# Fitting a minibinder to an exposed tryptophan on arsenate reductase

How do you grip a protein surface that is greasy in one spot and charged all around it? This site on an arsenate reductase from Spirochaetaceae has a loop displaying a tryptophan and an alanine, with acidic side chains and lysines nearby. A binder has to cover the nonpolar part without stranding charged groups away from water.

The target sequence: MLQIIGTPKCRETQKAIRWCKERRIDFQFINLSEKKLSEKEYESIFRSSEPEEYIDSEGAYYKKNGYAWRDFNPQEEVVDHPELLKTPILRYKMKTHSGFDDSFILEGQS

The starting design, a 75-residue minibinder: NNMSYAEKVRLIRRLVREQPDAAGPEFEEMLDALERAVARGDEKRIRRIIEGYPELEDEMPEGFARRVRAILEAQ

Computed backbone of the complex, before any changes:
Amino acid sequence: MLQIIGTPKCRETQKAIRWCKERRIDFQFINLSEKKLSEKEYESIFRSSEPEEYIDSEGAYYKKNGYAWRDFNPQEEVVDHPELLKTPILRYKMKTHSGFDDSFILEGQS
Amino acid sequence: NNMSYAEKVRLIRRLVREQPDAAGPEFEEMLDALERAVARGDEKRIRRIIEGYPELEDEMPEGFARRVRAILEAQ
């Protein structure tokens, strides 16, 4: 089953949810506003992905909080600050993609 | 006369020496990070730092902030 990981206030997460509903694609929504994922869970989700792939360095939260020049450990930091993530995170059978991607979703349906 | 990022850092550090109370600790942290990124040739990091710099201007005297921005935007 497809997992959509994000927040209900994220427009790209809302877009992914609507896109799946319109096509009658089954999914589980994991609401980061209600559920705090552990560092180990994020390690499992991202595996060997580079931080550039899952950190939203173009996002307002990243810019306003000085992450461009502060040293931080991305996998530790996202635990308390999921606003740093490129949401939605799409997960299917141990494959992940950061951001809405209809090709990723459709590949999981074949 | 194109101005390298290394020269930009040197000029900004001179501004800080001339007005030592104009910049706070976060600006100093940004400038240290910029200098390291320039030394490594890390152009993605340089761009991200410069893009984030305007968030610091609210904590600075406007004259100091204008001079820093002018240096960062110089060709």

Every structure and outcome here is computed, so stronger or weaker binding describes a predicted interface that no experiment has tested.

At the start, the binder's second and third helices meet the target's Trp69, and the third also reaches Ala68, Lys63, Lys64 and nearby glutamates. Each candidate makes two swaps in the binder and is compared with the reference, the best design up to that point.

## E26N and Y53R

The binder's Glu26 rests against the target's Trp69, while its Tyr53 only grazes that ring. This candidate makes them asparagine and arginine.

Predicted binding is much weaker, and no reliable bound arrangement emerges. A shorter side chain at 26 may cover less of the ring, and replacing an aromatic with a charge at 53 may disturb the binder's own packing.

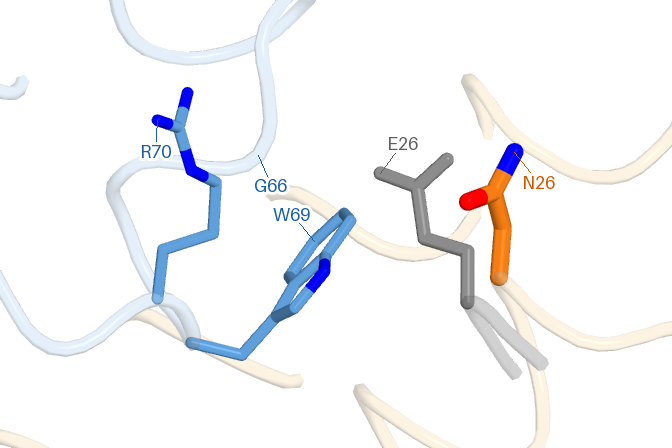
E26N beside target Gly66, Trp69 and Arg70, with the old side chain gray, the new one orange and target residues blue. The close-ups each come from a single predicted structure, whose polar contacts are dashed; the description keeps to bonds found in a majority of the models.

## E29L and L56F

Binder residues Glu29 and Leu56 both lie against the target's Trp69. Leucine and phenylalanine take their places.

The predicted effect is strongly negative, with the binder's placement left uncertain. Adding hydrophobic bulk near a tryptophan is tempting, but these shapes may not fit the space around it.

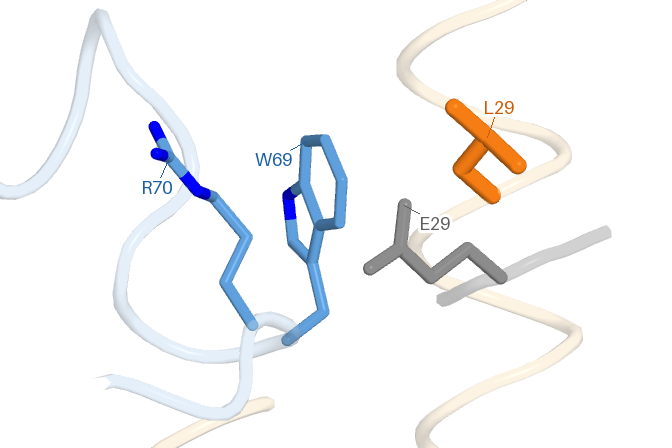
E29L with target Trp69 and Arg70.

## A33H and G52S

Two small binder residues grow: Ala33, which contacts the target's Trp69, and Gly52, which just brushes it.

Binding is predicted to weaken, and the complex has no dependable geometry. Histidine could crowd the ring where alanine lets it approach closely, though the serine's share is unknown.

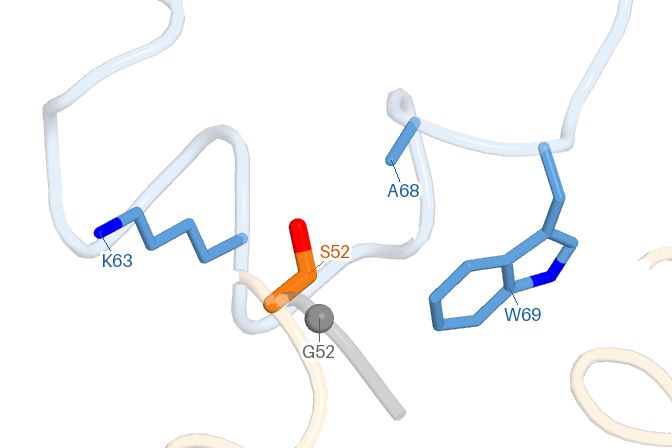
G52S with target Lys63, Ala68 and Trp69.

## E29Q and R48N

The binder's Glu29, against the target's Trp69, becomes glutamine. Its Arg48, in marginal contact with target Glu52, Ser57, Tyr62 and Ala68, becomes asparagine.

The predicted effect is positive, and this candidate becomes the reference. Gln29 keeps the ring contact, while Asn48 touches the target only lightly. Elsewhere, binder Glu26 gains a hydrogen bond to Trp69, and binder Lys44 gains one to target Ser57. The binder's Glu51 now meets target Lys63 and no longer sits close to the like-charged target Glu58. The pair may let the helices settle more comfortably, although neither swap can be credited alone.

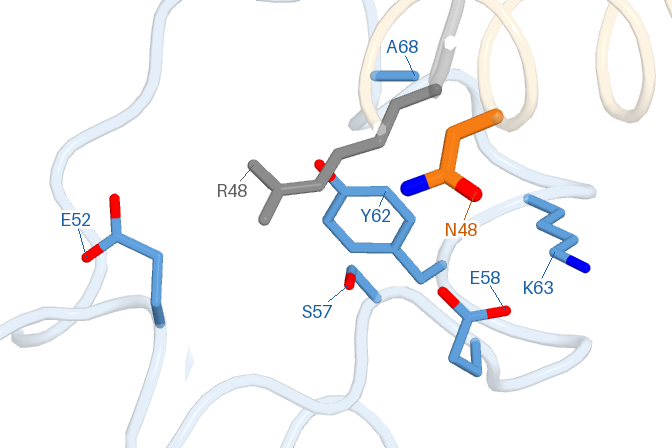
R48N with target Glu52, Ser57, Glu58, Tyr62, Lys63 and Ala68.

## N48G and I49Q

Binder Asn48 skims target Ser57, Glu58, Tyr62, Lys63 and Ala68, and binder Ile49 sits against Ala68 and Trp69. They become glycine and glutamine.

Predicted binding drops sharply, leaving no trustworthy pose. Glycine tends to loosen a helix, and glutamine puts a polar amide against a nonpolar patch, so both are plausible causes.

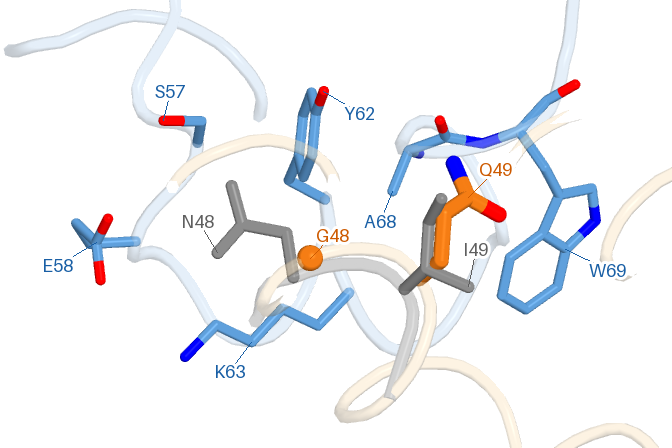
N48G and I49Q overlaid on the reference pose, with target Ser57, Glu58, Tyr62, Lys63, Ala68 and Trp69.

## K44R and L56M

Both swaps are conservative. The binder's Lys44 hydrogen-bonds to target Ser57, and its Leu56 leans on target Trp69.

The predicted effect is negative. Arg44 trades the hydrogen bond for a salt bridge with target Glu58, and Met56 still reaches the ring. These contacts look reasonable and do not explain the decline, a reminder that a new salt bridge is no guarantee of improvement.

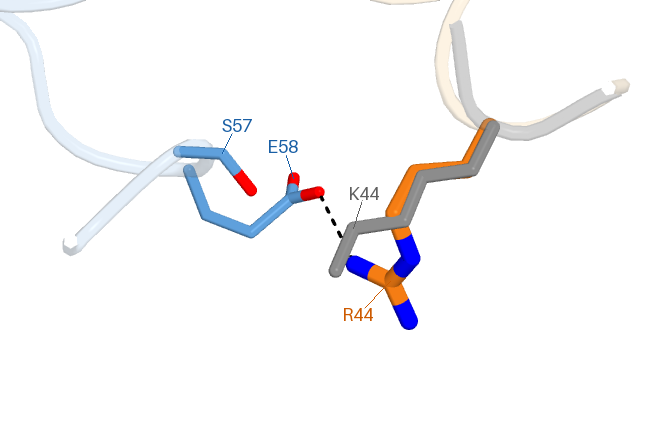
K44R with target Ser57 and Glu58.

## E26P and E55Q

The binder's Glu26 both touches and hydrogen-bonds to target Trp69, and its Glu55 lies along target Lys64. Proline and glutamine replace them.

This candidate has weaker predicted binding and no well-defined position on the target. Proline cannot supply glutamate's side-chain hydrogen bond and restricts the backbone, making it a likely suspect.

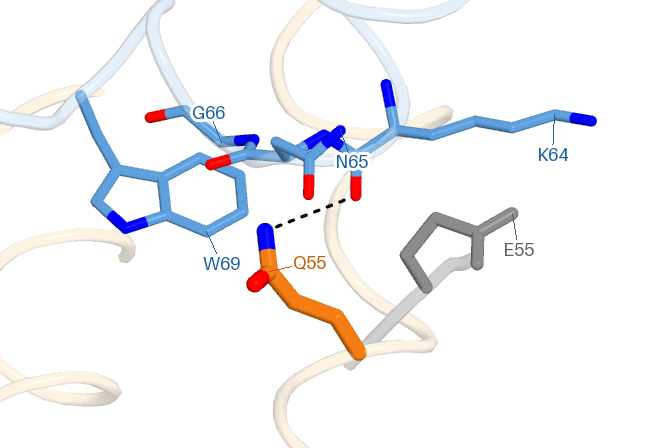
E55Q with target Lys64, Asn65, Gly66 and Trp69.

## I49V and E51M

Valine shortens the binder's Ile49, which contacts target Ala68 and Trp69. Methionine replaces its Glu51, which forms a salt bridge with target Lys63.

A large loss in predicted binding follows, and the docking becomes uncertain. Giving up nonpolar contact and a charge pair together may be more than this interface tolerates.

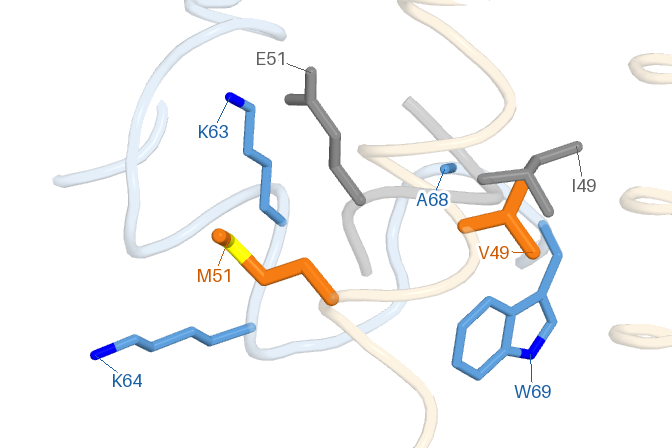
E51M and I49V with target Lys63, Lys64, Ala68 and Trp69.

## M30Y and R47L

Binder Met30 nestles against target Trp69, and binder Arg47 forms a salt bridge with target Glu58. Here they become tyrosine and leucine.

The predicted effect is heavily negative, with no convincing complex. A rigid ring may fit poorly where flexible methionine sits, and leucine cannot pair with a carboxylate.

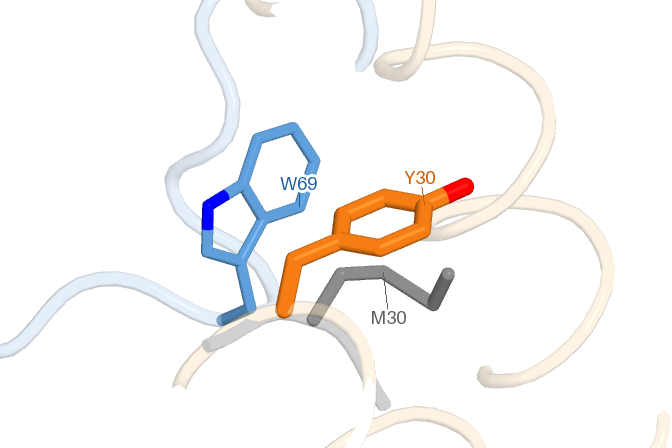
M30Y with target Trp69.

## R47A and E51I

These swaps remove the charges behind two salt bridges: binder Arg47 with target Glu58, and binder Glu51 with target Lys63.

Predicted binding is weaker. Ala47 makes no consistent contact, while Ile51 still touches Lys63. The binder's Lys44 takes over the pairing with Glu58, and its Asn48 moves against Lys63. However, binder Glu26 and Gln29 lose their packing against target Trp69, and binder Glu55 leaves target Lys64. The charge pairs may help position the helices over the tryptophan.

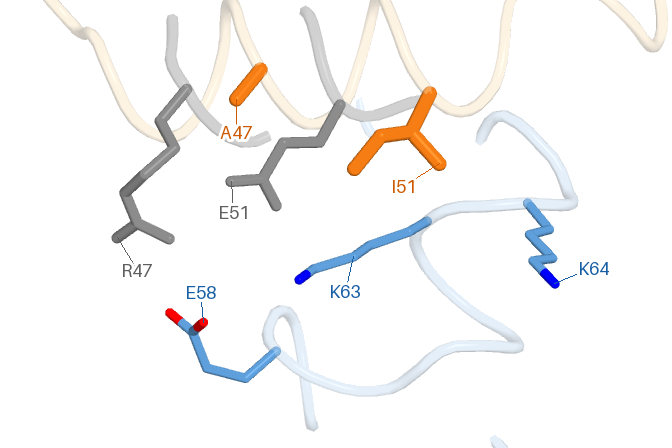
E51I and R47A with target Glu58, Lys63 and Lys64.

## E51R and Y53W

One swap reverses the charge of binder Glu51, the partner of target Lys63. The other enlarges binder Tyr53, at the fringe of target Trp69.

Predicted binding strengthens, making this the new reference. Arg51 lies against target Glu58, forms a salt bridge with it, and hydrogen-bonds to the backbone of both Ser57 and Glu58. Trp53 remains peripheral. Binder Asn48 gains contact with target Tyr62, while binder Lys44 loses its hydrogen bond to Ser57.

Arginine's reach and multiple hydrogen-bond donors seem well suited to this acidic loop. The new contacts point to position 51, though Trp53 could help within the binder.

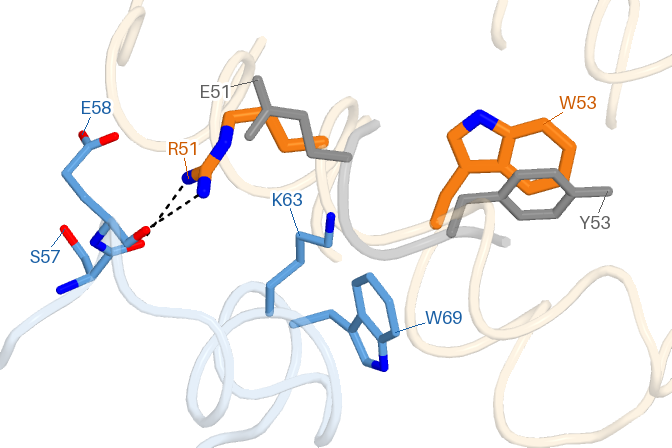
E51R and Y53W with target Ser57, Glu58, Lys63 and Trp69.

## R45F and E55L

The binder's Arg45 hydrogen-bonds to the backbone of target Ala68, and its Glu55 contacts target Lys64. Both become hydrophobic.

The result is far weaker predicted binding, without a credible pose. Phenylalanine has no side-chain donor for the backbone bond, and leucine offers no polar partner near the lysine.

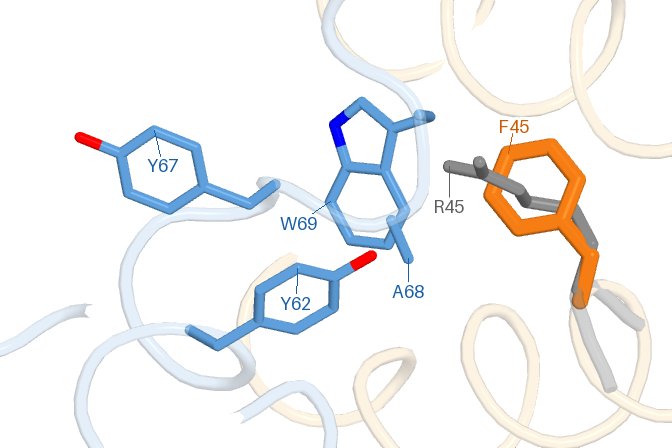
R45F overlaid on the reference pose, with target Tyr62, Tyr67, Ala68 and Trp69.

## M30T and W53F

Two binder side chains shrink: Met30, in direct contact with target Trp69, and Trp53, which scarcely reaches it.

The predicted effect is strongly negative, and the binding geometry is unresolved. Threonine is short and β-branched, so it may leave a gap beside the ring, while phenylalanine may fill less space inside the binder.

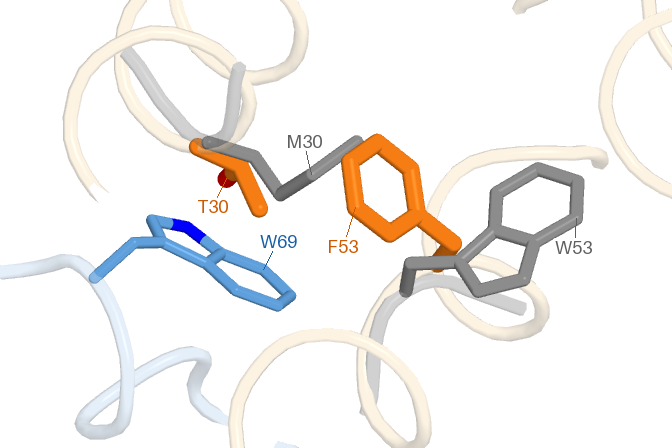
M30T and W53F overlaid on the reference pose, with target Trp69.

## K44L and L56M

Binder Lys44 now makes only glancing contact with the target's Glu52 and Ser57, while binder Leu56 still meets Trp69. They become leucine and methionine.

Predicted binding falls steeply, with no settled placement. Lysine's sparse contacts do little to explain this, although its charge may matter near the target's glutamates. L56M appears in an earlier weakened candidate too, which casts suspicion on it without isolating it.

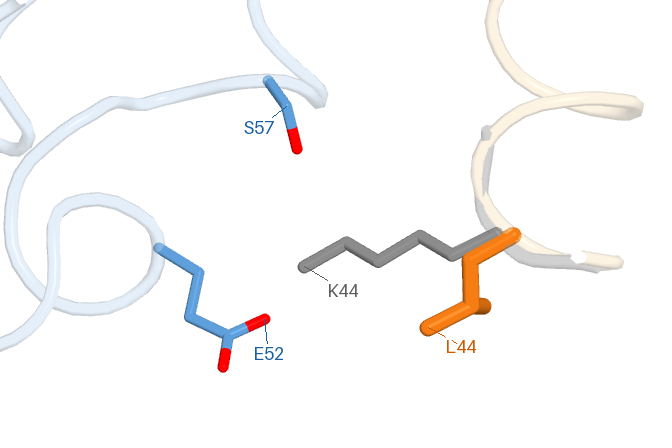
K44L overlaid on the reference pose, with target Glu52 and Ser57.

## R45Y and L56Q

Tyrosine replaces binder Arg45, the hydrogen-bond partner of target Ala68's backbone. Glutamine replaces binder Leu56, next to target Trp69.

The predicted effect is large and negative, and the pose cannot be trusted. Tyrosine's hydroxyl may be unable to reach the backbone as arginine does, and glutamine makes the tryptophan's surroundings more polar.

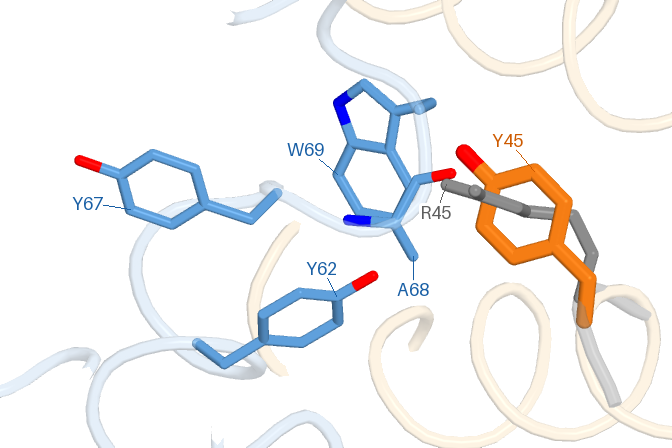
R45Y overlaid on the reference pose, with target Tyr62, Tyr67, Ala68 and Trp69.

## G52D and E55Q

Binder Gly52, which hardly contacts target Lys63 and Trp69, becomes aspartate. Binder Glu55, alongside target Lys64, becomes glutamine.

Predicted binding is stronger, and the candidate takes over as the reference. Asp52 fits against Lys63 and Trp69. Gln55 hydrogen-bonds to the backbone of Lys63 and Lys64 and also touches Trp69. Binder Arg36 gains a salt bridge with target Asp71. Binder Arg51 gains contact with Lys63 but gives up its packing and backbone bond with target Glu58, and binder Asn48 loosens from target Tyr62.

Aspartate probably fills space that glycine leaves empty, while glutamine's amide can donate hydrogen bonds that a carboxylate cannot. E55Q also accompanies E26P in a weakened candidate, so its value seems to depend on context.

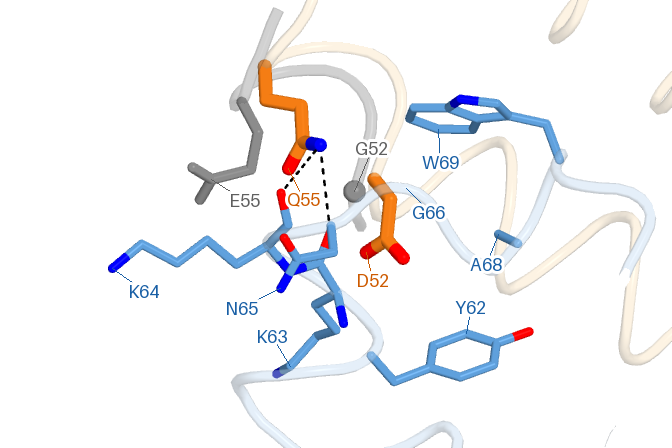
E55Q and G52D with target Tyr62, Lys63, Lys64, Asn65, Gly66, Ala68 and Trp69.

## I49Y and W53T

The binder's Ile49, resting on target Ala68, grows into tyrosine. Its Trp53, at the edge of target Trp69, shrinks to threonine.

Binding is predicted to be much weaker, with no clear bound arrangement. Tyrosine may be too large for the spot over Ala68, and threonine may leave a cavity in the binder.

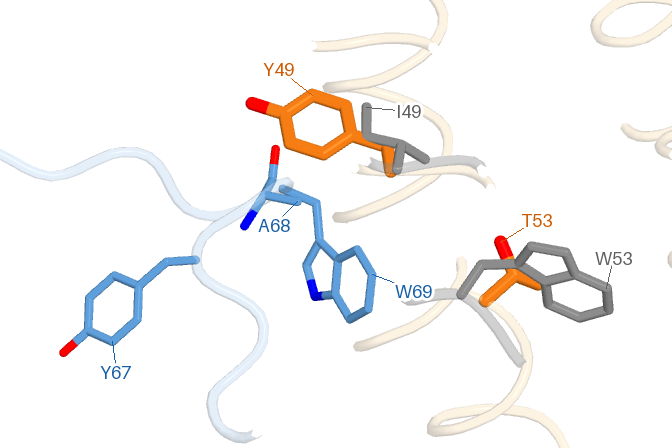
I49Y and W53T overlaid on the reference pose, with target Tyr67, Ala68 and Trp69.

## What this target wants

The best design is the G52D and E55Q candidate, which also carries E29Q, R48N, E51R and Y53W. Its predicted binding is far stronger than that of the start, and its interface is modelled with confidence.

Its sequence: NNMSYAEKVRLIRRLVREQPDAAGPEFEQMLDALERAVARGDEKRIRNIIRDWPQLEDEMPEGFARRVRAILEAQ

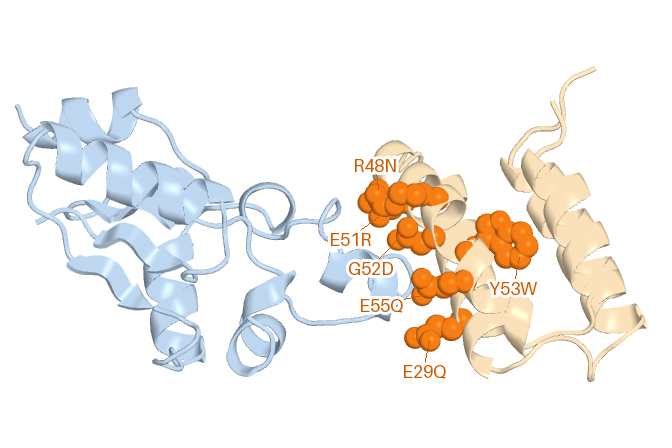
The final complex, with the target pale blue, the binder pale orange and side chains that differ from the start as orange spheres.

Above all, the predictions favor a close fit around the target's Trp69. Binder Met30, Ala33 and Leu56 supply flexible, small and branched nonpolar surfaces, respectively, and Ile49 covers the neighboring target Ala68. Polar binder residues Glu26, Gln29, Asp52 and Gln55 complete the enclosure, with Glu26 hydrogen-bonding to the tryptophan. Position 53 appears to suit a large aromatic, despite little target contact.

Around that center, the predictions favor long hydrogen-bond donors that reach the target's backbone: binder Arg45 to Ala68, Arg51 to Ser57, and Gln55 to Lys63 and Lys64. Salt bridges join Arg51 to target Glu58 and binder Arg36 to target Asp71. The charge match is imperfect, as Arg51 also lies near target Lys63, and binder Lys44 near target Lys86.

Because swaps come in pairs, the cautions for individual positions are inferences. The predictions argue against bulky rings at binder positions 30, 33, 45, 49 and 56, against trimming 26, 30 or 49, and against replacing the polar rim with hydrophobic side chains. They favor keeping the nonpolar center intact and tuning the polar contacts around it.